# Reading a nanobody interface with bacterial ferredoxin

Target, bacterial ferredoxin: MSDWVRVACADEVQAGTPFATTLDDDALLLARLGDDIVALEDLCTHDGSEISGGCIVDGAIECPRHGARFCLRTGEVLSPPAYEGLHVFPVRIEDGAVWVRDDRWD

Starting nanobody, numbered sequentially along its chain: EVQLVESGGGLVQPGGSLTLSCAASGSLSSYAHLAWYRQAPGKKRELVAGIRLFGITKYMDSVKGRFTISRDNAKNSVYLQMNSLRAEDTAVYYCAAKRAGPDSTFYWGQGTLVTVSS

The predicted pose of the binder on its target:
Amino acid sequence: MSDWVRVACADEVQAGTPFATTLDDDALLLARLGDDIVALEDLCTHDGSEISGGCIVDGAIECPRHGARFCLRTGEVLSPPAYEGLHVFPVRIEDGAVWVRDDRWD
Amino acid sequence: EVQLVESGGGLVQPGGSLTLSCAASGSLSSYAHLAWYRQAPGKKRELVAGIRLFGITKYMDSVKGRFTISRDNAKNSVYLQMNSLRAEDTAVYYCAAKRAGPDSTFYWGQGTLVTVSS
């Protein structure tokens, strides 16, 4: 079981703005949704490009390359050209920091 | 549901090499996480190597530089090249596949035994 990793200050993650960081060596996307912060793979399943440069609309992020959309809370793919969803990681907010655990390999 | 069958295990001397293969019964293109795990007698099953979409890999520290995971979607197969084998690599090796998205369940093969001994 992987350990929790500090990936950002909670104040850095602003509503409506995707926040790019890393989880160990992997690209990680953070987003603020209401009082929550969510963490997802920062990897479009269509072409492997980072999604964090895209726009957040109605709880979804749109990949800037080809417009594939993903639900931020569930990782579910919402539109072509992607057909596979993103992994959503467990998040804890403690001491003003965002902690994420890589549970993909549990 | 995908079915996974491992092959390539056997007895090898320390310092030797083996290639493990994992054949899938169907397409692996919807499986975002493919992996090799191993379990030695009396130990917990542990991740050895994983490969995600677009060739992104992860290795346990003790195998970095010695083992290489790869996938061949055209052949519906996953491979583990094991070089510079050590006695502590002795284990049953399992192929595993997990879909992208919220489904967190791995599908597992039956395992193939690797024994590293003089």

All structures and binding changes here are computed predictions, not measurements.

## CDR2 and its neighbours

Q: What happens when the binder swaps glycine 50 to valine and isoleucine 56 to arginine in CDR2, plus phenylalanine 106 to valine in CDR3?

A: Predicted binding falls far below that of the starting design, which remains the reference. Gly50 and Phe106 originally touch target Trp105, while Ile56 grazes target Asp26 and Leu43. The variant cannot be placed reliably, so contacts do not explain the loss.

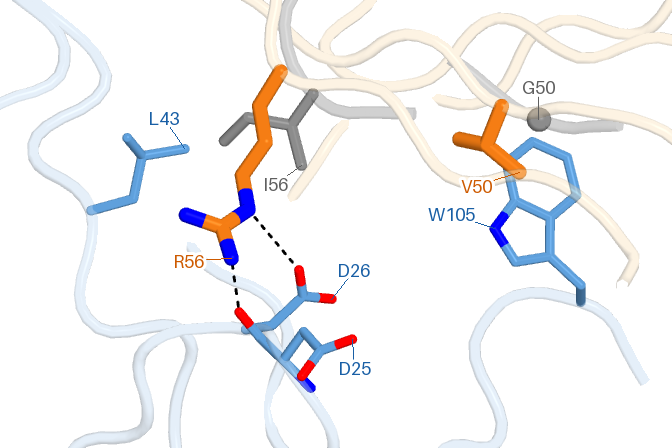
Isoleucine 56 to arginine and glycine 50 to valine, with old side chains gray, new ones orange, and target Asp26, Leu43 and Trp105 blue. Only one of the repeated predictions is pictured each time, with dashes for its possible hydrogen bonds; the text goes by what most predictions agree on, which may be fewer bonds.

Q: How do glycine 50 to asparagine and phenylalanine 54 to glutamine fare in CDR2?

A: They give a large predicted loss. In the reference, Phe54 lies against the target loop from Leu43 to Gly48. A flexible amide may replace that broad ring poorly, though the variant's placement is uncertain.

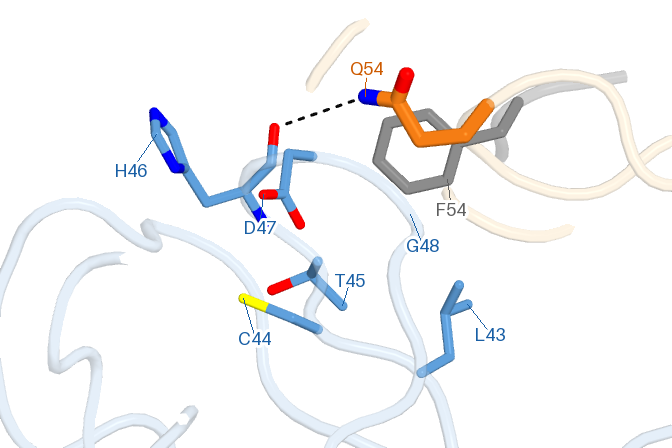
Phenylalanine 54 to glutamine, with target Leu43 through Gly48.

Q: What about arginine 52 to glutamate with leucine 53 to serine, also in CDR2?

A: This variant is predicted to bind far more weakly. Arg52 forms salt bridges with target Asp26 and Glu41, and Leu53 rests against target Thr45. No dependable arrangement emerges, but glutamate would plausibly repel those acids.

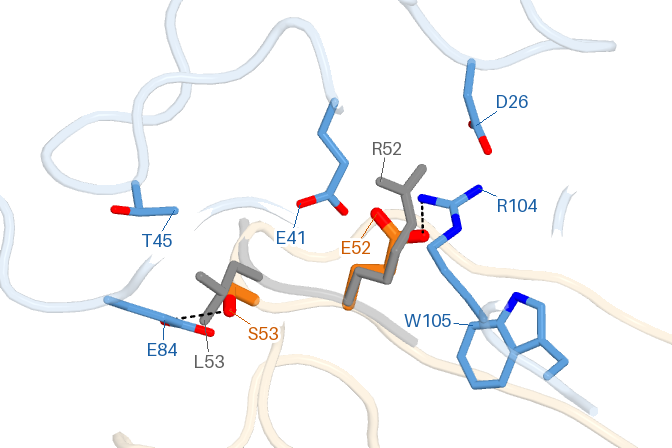
Arginine 52 to glutamate and leucine 53 to serine, with target Asp26, Glu41 and Thr45.

## CDR3 and the target's C-terminal tail

Q: What follows from isoleucine 56 to proline, with proline 102 to methionine and phenylalanine 106 to isoleucine in CDR3?

A: Predicted binding is reduced. Met102 sits more fully against target Thr74, but Ile106 gives up the ring's contact with target Trp105, and binder positions 54 and 56 both lose target Leu43. New hydrogen bonds elsewhere apparently do not compensate.

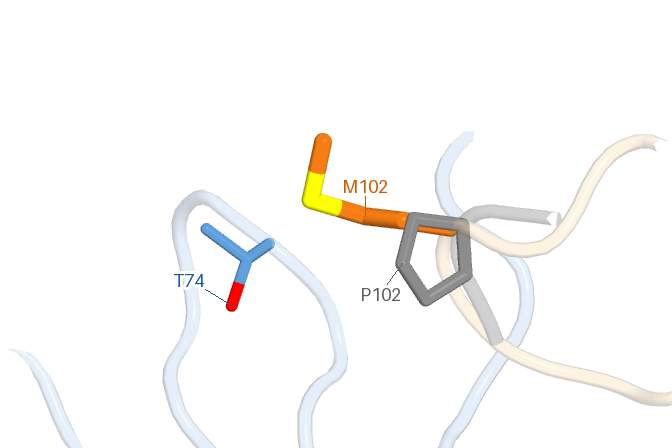
Proline 102 to methionine, with target Thr74.

Q: How does CDR3 respond to proline 102 to lysine and serine 104 to threonine?

A: The result is a predicted gain, and this variant becomes the reference. Where proline grazed target Thr74, Lys102 lies against target Val88, while Thr104 brushes target His87. Binder His33 and Ala100 gain contacts with target His87 and Leu86, respectively. Closer engagement of this loop may outweigh the lost salt bridge between binder Lys58 and target Asp102.

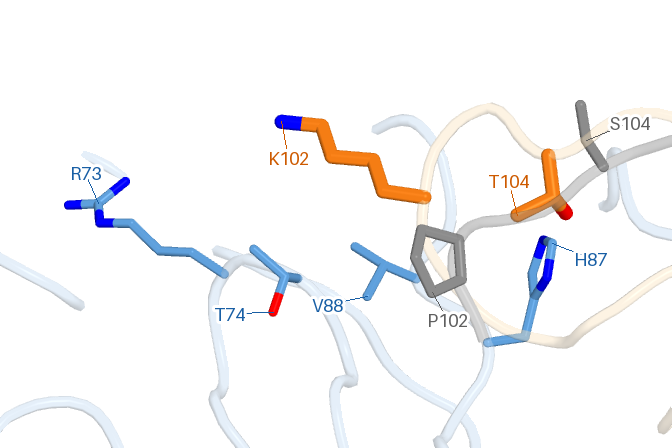
Proline 102 to lysine and serine 104 to threonine, with target Thr74, His87 and Val88.

Q: What comes of glycine 50 to threonine with arginine 52 to threonine?

A: The pair is expected to hurt binding. Thr50 meets target Trp105 more fully, but the short, neutral Thr52 cannot keep the salt bridges to target Asp26 and Glu41, a likely cost.

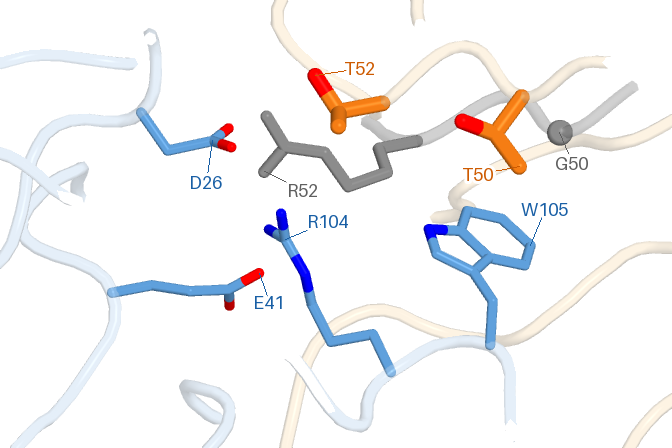
Arginine 52 to threonine and glycine 50 to threonine, with target Asp26, Glu41 and Trp105.

Q: And lysine 98 to arginine with phenylalanine 106 to alanine, both in CDR3?

A: Predicted binding is improved, and both swaps join the reference. Lys98 hydrogen-bonds to the backbone of target Asp103 and Arg104, whereas Arg98 reaches that of Arg104 and Asp106. Ala106 loses target Trp105, but the binder's framework Tyr37 now leans on that ring and bonds to the backbone of target Asp106. Arginine's broad hydrogen-bonding group may suit this tail, though neither swap is tested alone.

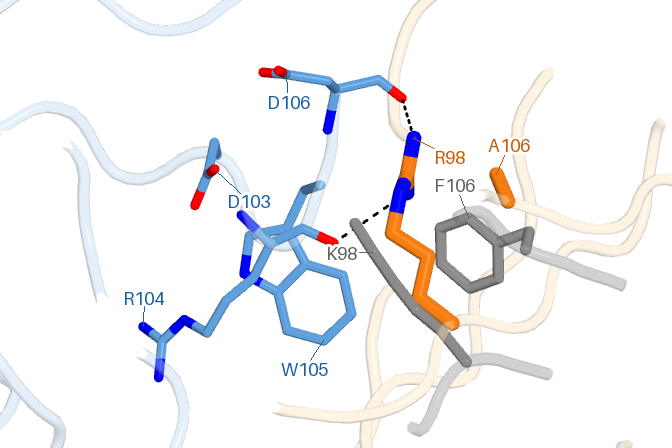
Lysine 98 to arginine and phenylalanine 106 to alanine, with target Asp103 through Asp106.

## Around target Thr45 and His87

Q: What do phenylalanine 54 to asparagine and threonine 104 to glutamate do?

A: They are predicted to impair binding severely. Glu104 gains a hydrogen bond to target His87, but of the target loop that Phe54 covered, Asn54 keeps only Leu43. Binder Gly101 also loses its backbone bonds to target His87 and Val88, so both regions may contribute.

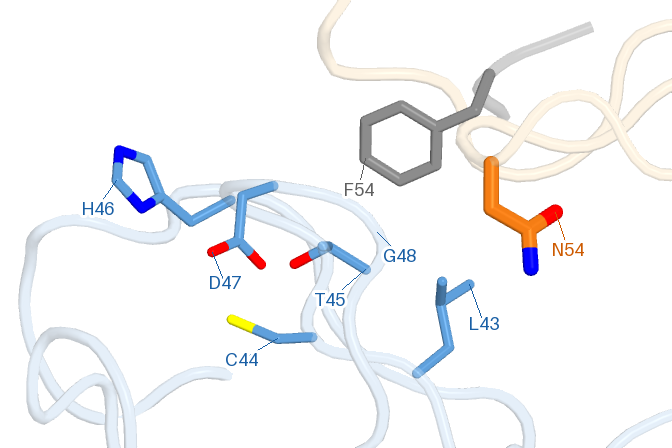
Phenylalanine 54 to asparagine, with target Leu43 through Gly48.

Q: How does glycine 50 to tyrosine fare alongside glycine 101 to leucine in CDR3?

A: A large predicted loss results, and the binder shifts on the target. Tyr50 contacts target Trp105, but binder His33 loses it. Leu101 touches target His87, replacing glycine's backbone hydrogen bonds to target Leu86, His87 and Val88. That close backbone pairing may need glycine's small size and flexibility.

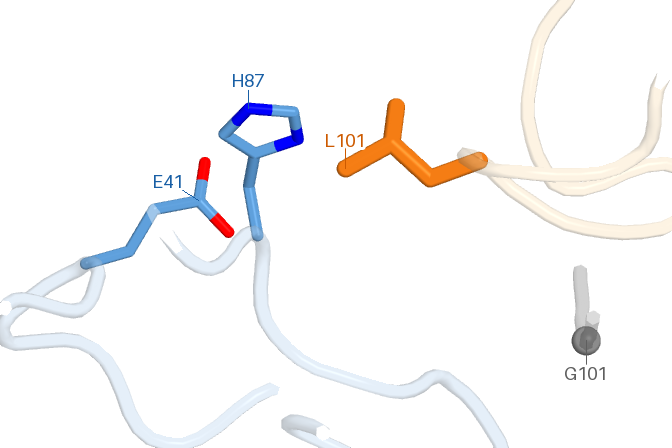
Glycine 101 to leucine, with target Glu41 and His87 and the old binder overlaid on the new pose.

Q: What about serine 29 to asparagine in CDR1, arginine 52 to tryptophan and lysine 102 to isoleucine?

A: Predicted binding drops sharply. Binder positions 29 and 102 keep their contacts, which points toward position 52. Trp52 hydrogen-bonds to target Glu41 and takes over target Leu43 from binder Phe54, but it has no charge for salt bridges.

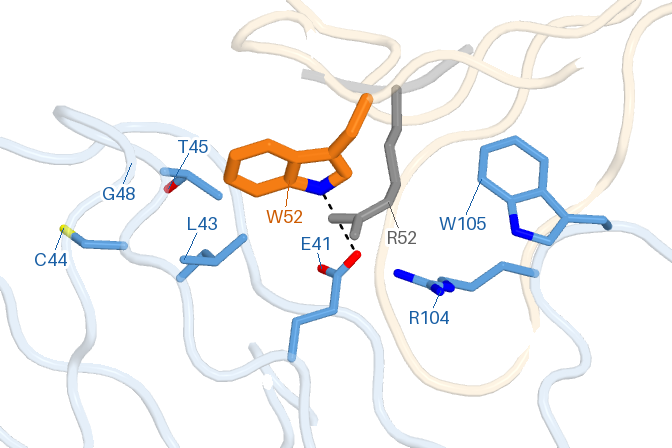
Arginine 52 to tryptophan, with target Glu41, Leu43 and Trp105.

Q: What happens with alanine 35 to leucine in CDR1 and arginine 52 to serine?

A: Much weaker binding is predicted. Leu35 touches target Trp105 as alanine did, while Ser52 only grazes it and forms no salt bridge. Binder Leu53 and Phe54 also lose target Thr45 and Leu43, respectively, suggesting a wider loosening of CDR2.

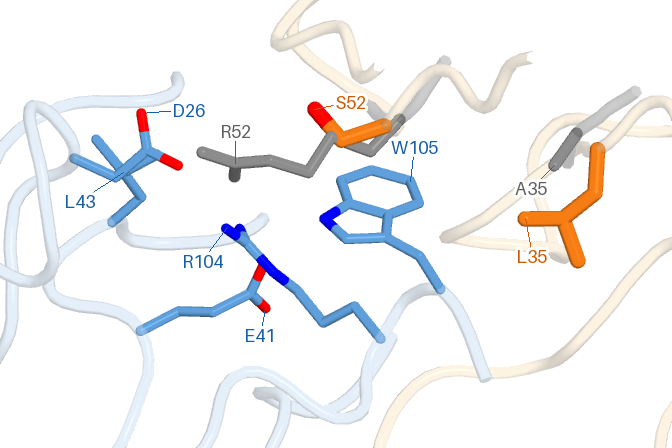
Arginine 52 to serine and alanine 35 to leucine, with target Asp26, Glu41 and Trp105.

Q: How do isoleucine 51 to leucine and leucine 53 to phenylalanine in CDR2 combine with glycine 101 to histidine?

A: Together they bring a large predicted loss. The CDR2 positions keep their partners. His101 lies against target Gly75, Gly85 and Leu86 but lacks glycine's backbone hydrogen bonds, making it the likelier cause.

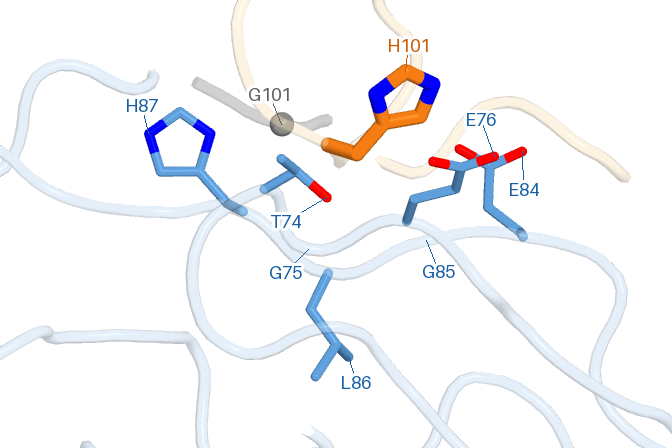
Glycine 101 to histidine, with target Gly75, Gly85 and Leu86.

Q: What follows from leucine 34 to isoleucine in CDR1, isoleucine 56 to aspartate and glycine 101 to asparagine?

A: Predicted binding is greatly reduced. Position 34 still skims target Trp105, but Asp56 loses isoleucine's contact with target Leu43. Asn101 keeps the backbone bond to target His87 while losing those to Leu86 and Val88. Either change could matter.

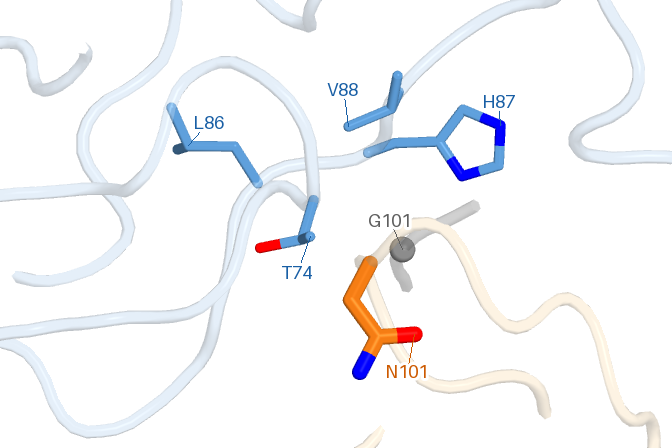
Glycine 101 to asparagine, with target Leu86, His87 and Val88.

Q: And leucine 53 to threonine, phenylalanine 54 to asparagine and arginine 98 to threonine?

A: These swaps are expected to hurt binding badly. They replace side chains that cover the target's Thr45 loop and bond to its tail. Smaller polar residues may weaken both patches, but no reliable complex is available to confirm this.

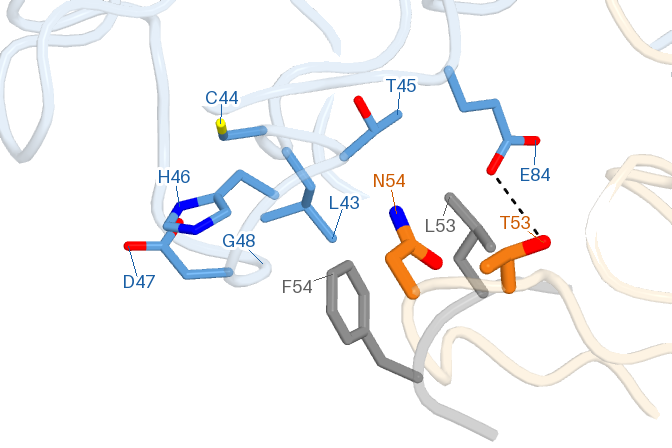
Phenylalanine 54 to asparagine and leucine 53 to threonine, with target Leu43 through Gly48 and Glu84.

Q: What if CDR3 takes alanine 100 to glycine, glycine 101 to phenylalanine and lysine 102 to asparagine?

A: The variant is predicted to bind far more weakly. Phe101 makes broad contact, and Asn102 bonds to the backbone of target Thr74 and Val88. However, Gly100 loses alanine's contacts with target Leu86 and His87, and position 101 no longer pairs with the backbone of target Leu86 and Val88. Added bulk seems a poor substitute for that fit.

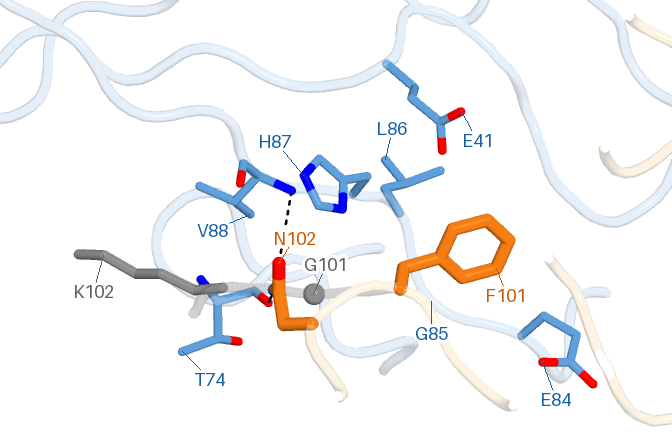
Glycine 101 to phenylalanine and lysine 102 to asparagine, with target Thr74 and Leu86 through Val88.

## Around target Arg104 and Trp105

Q: What comes of histidine 33 to phenylalanine in CDR1, glycine 55 to aspartate in CDR2 and aspartate 103 to asparagine in CDR3?

A: This variant is predicted to bind more tightly and becomes the reference. Phe33 keeps histidine's contacts with target His87, Arg104 and Trp105, now through a more hydrophobic ring. Asn103 removes a negative charge near the target's own Asp103. Either could help, while position 55 has no lasting target contact before or after.

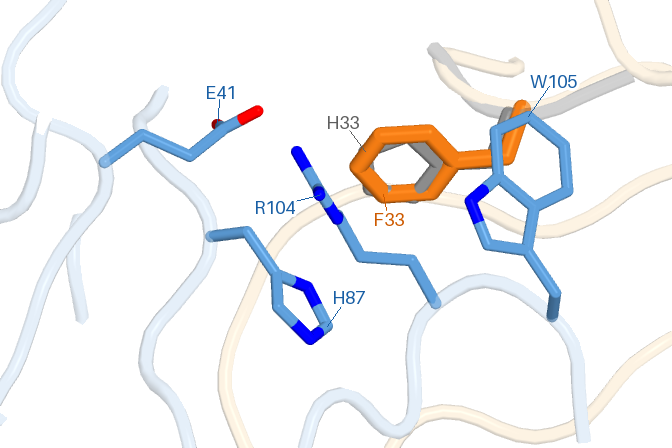
Histidine 33 to phenylalanine, with target His87, Arg104 and Trp105.

Q: How do leucine 34 to isoleucine and arginine 98 to aspartate fare?

A: The predicted loss is large. Ile34 changes little, but Asp98 loses arginine's hold on target Arg104, and binder Arg52 loses its salt bridge to target Asp26. A short, negative side chain probably suits this aspartate-rich tail poorly.

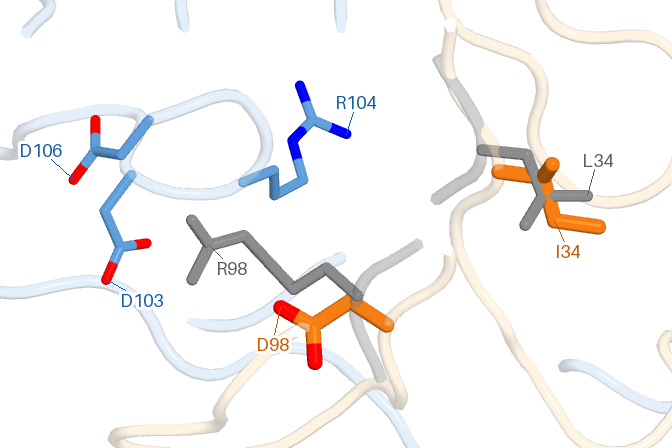
Arginine 98 to aspartate and leucine 34 to isoleucine, with target Asp103, Arg104 and Asp106.

Q: What about arginine 98 to tyrosine with alanine 100 to tyrosine?

A: Predicted binding falls steeply, and the binder moves. Tyr100 extends alanine's contact with target His87 to Gly85 and Leu86, but Tyr98 finds no steady partner and binder Tyr37 releases target Trp105. The wider loop contact appears to come at the tail's expense.

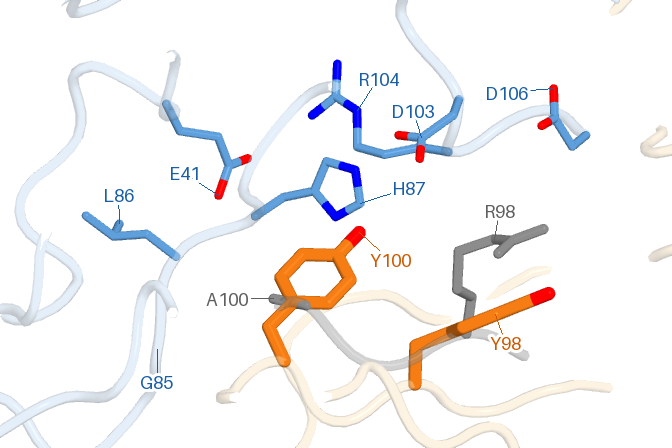
Alanine 100 to tyrosine and arginine 98 to tyrosine, with target Leu86, His87 and Arg104 and the old binder overlaid on the new pose.

Q: What do glycine 50 to tryptophan and arginine 98 to alanine do?

A: They are predicted to impair binding. Both new residues touch target Trp105, but the hydrogen bond from position 98 to target Arg104 disappears. In the binder's framework, Tyr37 loses its bond to target Trp105 and Leu47 loses contact with it, so the new packing may simply displace existing interactions.

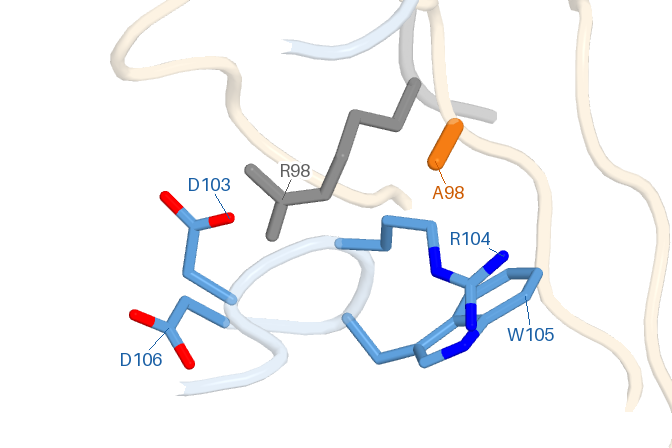
Arginine 98 to alanine, with target Asp103 through Asp106.

## The whole interface

The best design overall is: EVQLVESGGGLVQPGGSLTLSCAASGSLSSYAFLAWYRQAPGKKRELVAGIRLFDITKYMDSVKGRFTISRDNAKNSVYLQMNSLRAEDTAVYYCAARRAGKNTTAYWGQGTLVTVSS

It carries histidine 33 to phenylalanine, glycine 55 to aspartate, lysine 98 to arginine, proline 102 to lysine, aspartate 103 to asparagine, serine 104 to threonine and phenylalanine 106 to alanine. Its interface is modelled with confidence, and it is predicted to bind far more tightly than the starting nanobody.

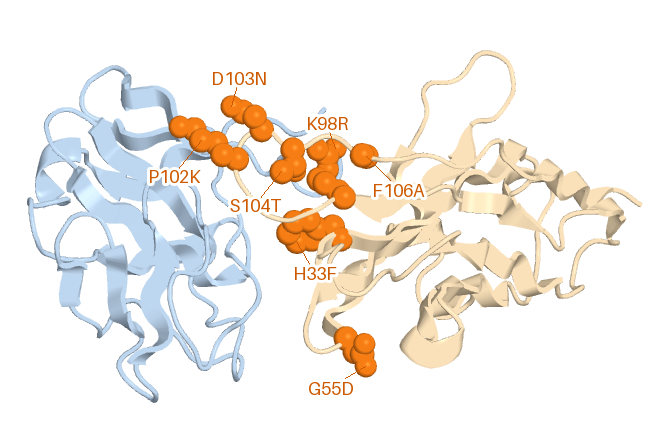
The final complex, with the target pale blue, the binder pale orange and side chains that differ from the start as orange spheres.

Because the swaps come in groups, preferences at single positions are inferences. At the target's tail, the predictions favor surrounding Trp105 with the binder's aromatic Phe33 and Tyr37, nonpolar Ala35 and Leu47, and long-chained Lys58. Binder Tyr37 and Arg98 add hydrogen bonds to the tail's backbone.

In CDR2, they favor a long, positive Arg52 facing target Asp26 and Glu41, with hydrophobic Leu53 and aromatic Phe54 over the target's Thr45 loop. In CDR3, they favor Gly101 for backbone bonding along target Leu86 to Val88, flanked by a small Ala100 and by Lys102.

The predictions disfavor replacing binder Arg52, putting a polar amide at 54, removing the positive side chain at 98, or adding a side chain at 50 or 101. An acid at binder position 103 may also be worth avoiding. New side-chain contacts are not expected to pay off when they cost the existing salt bridges at 52 or backbone hydrogen bonds at 101.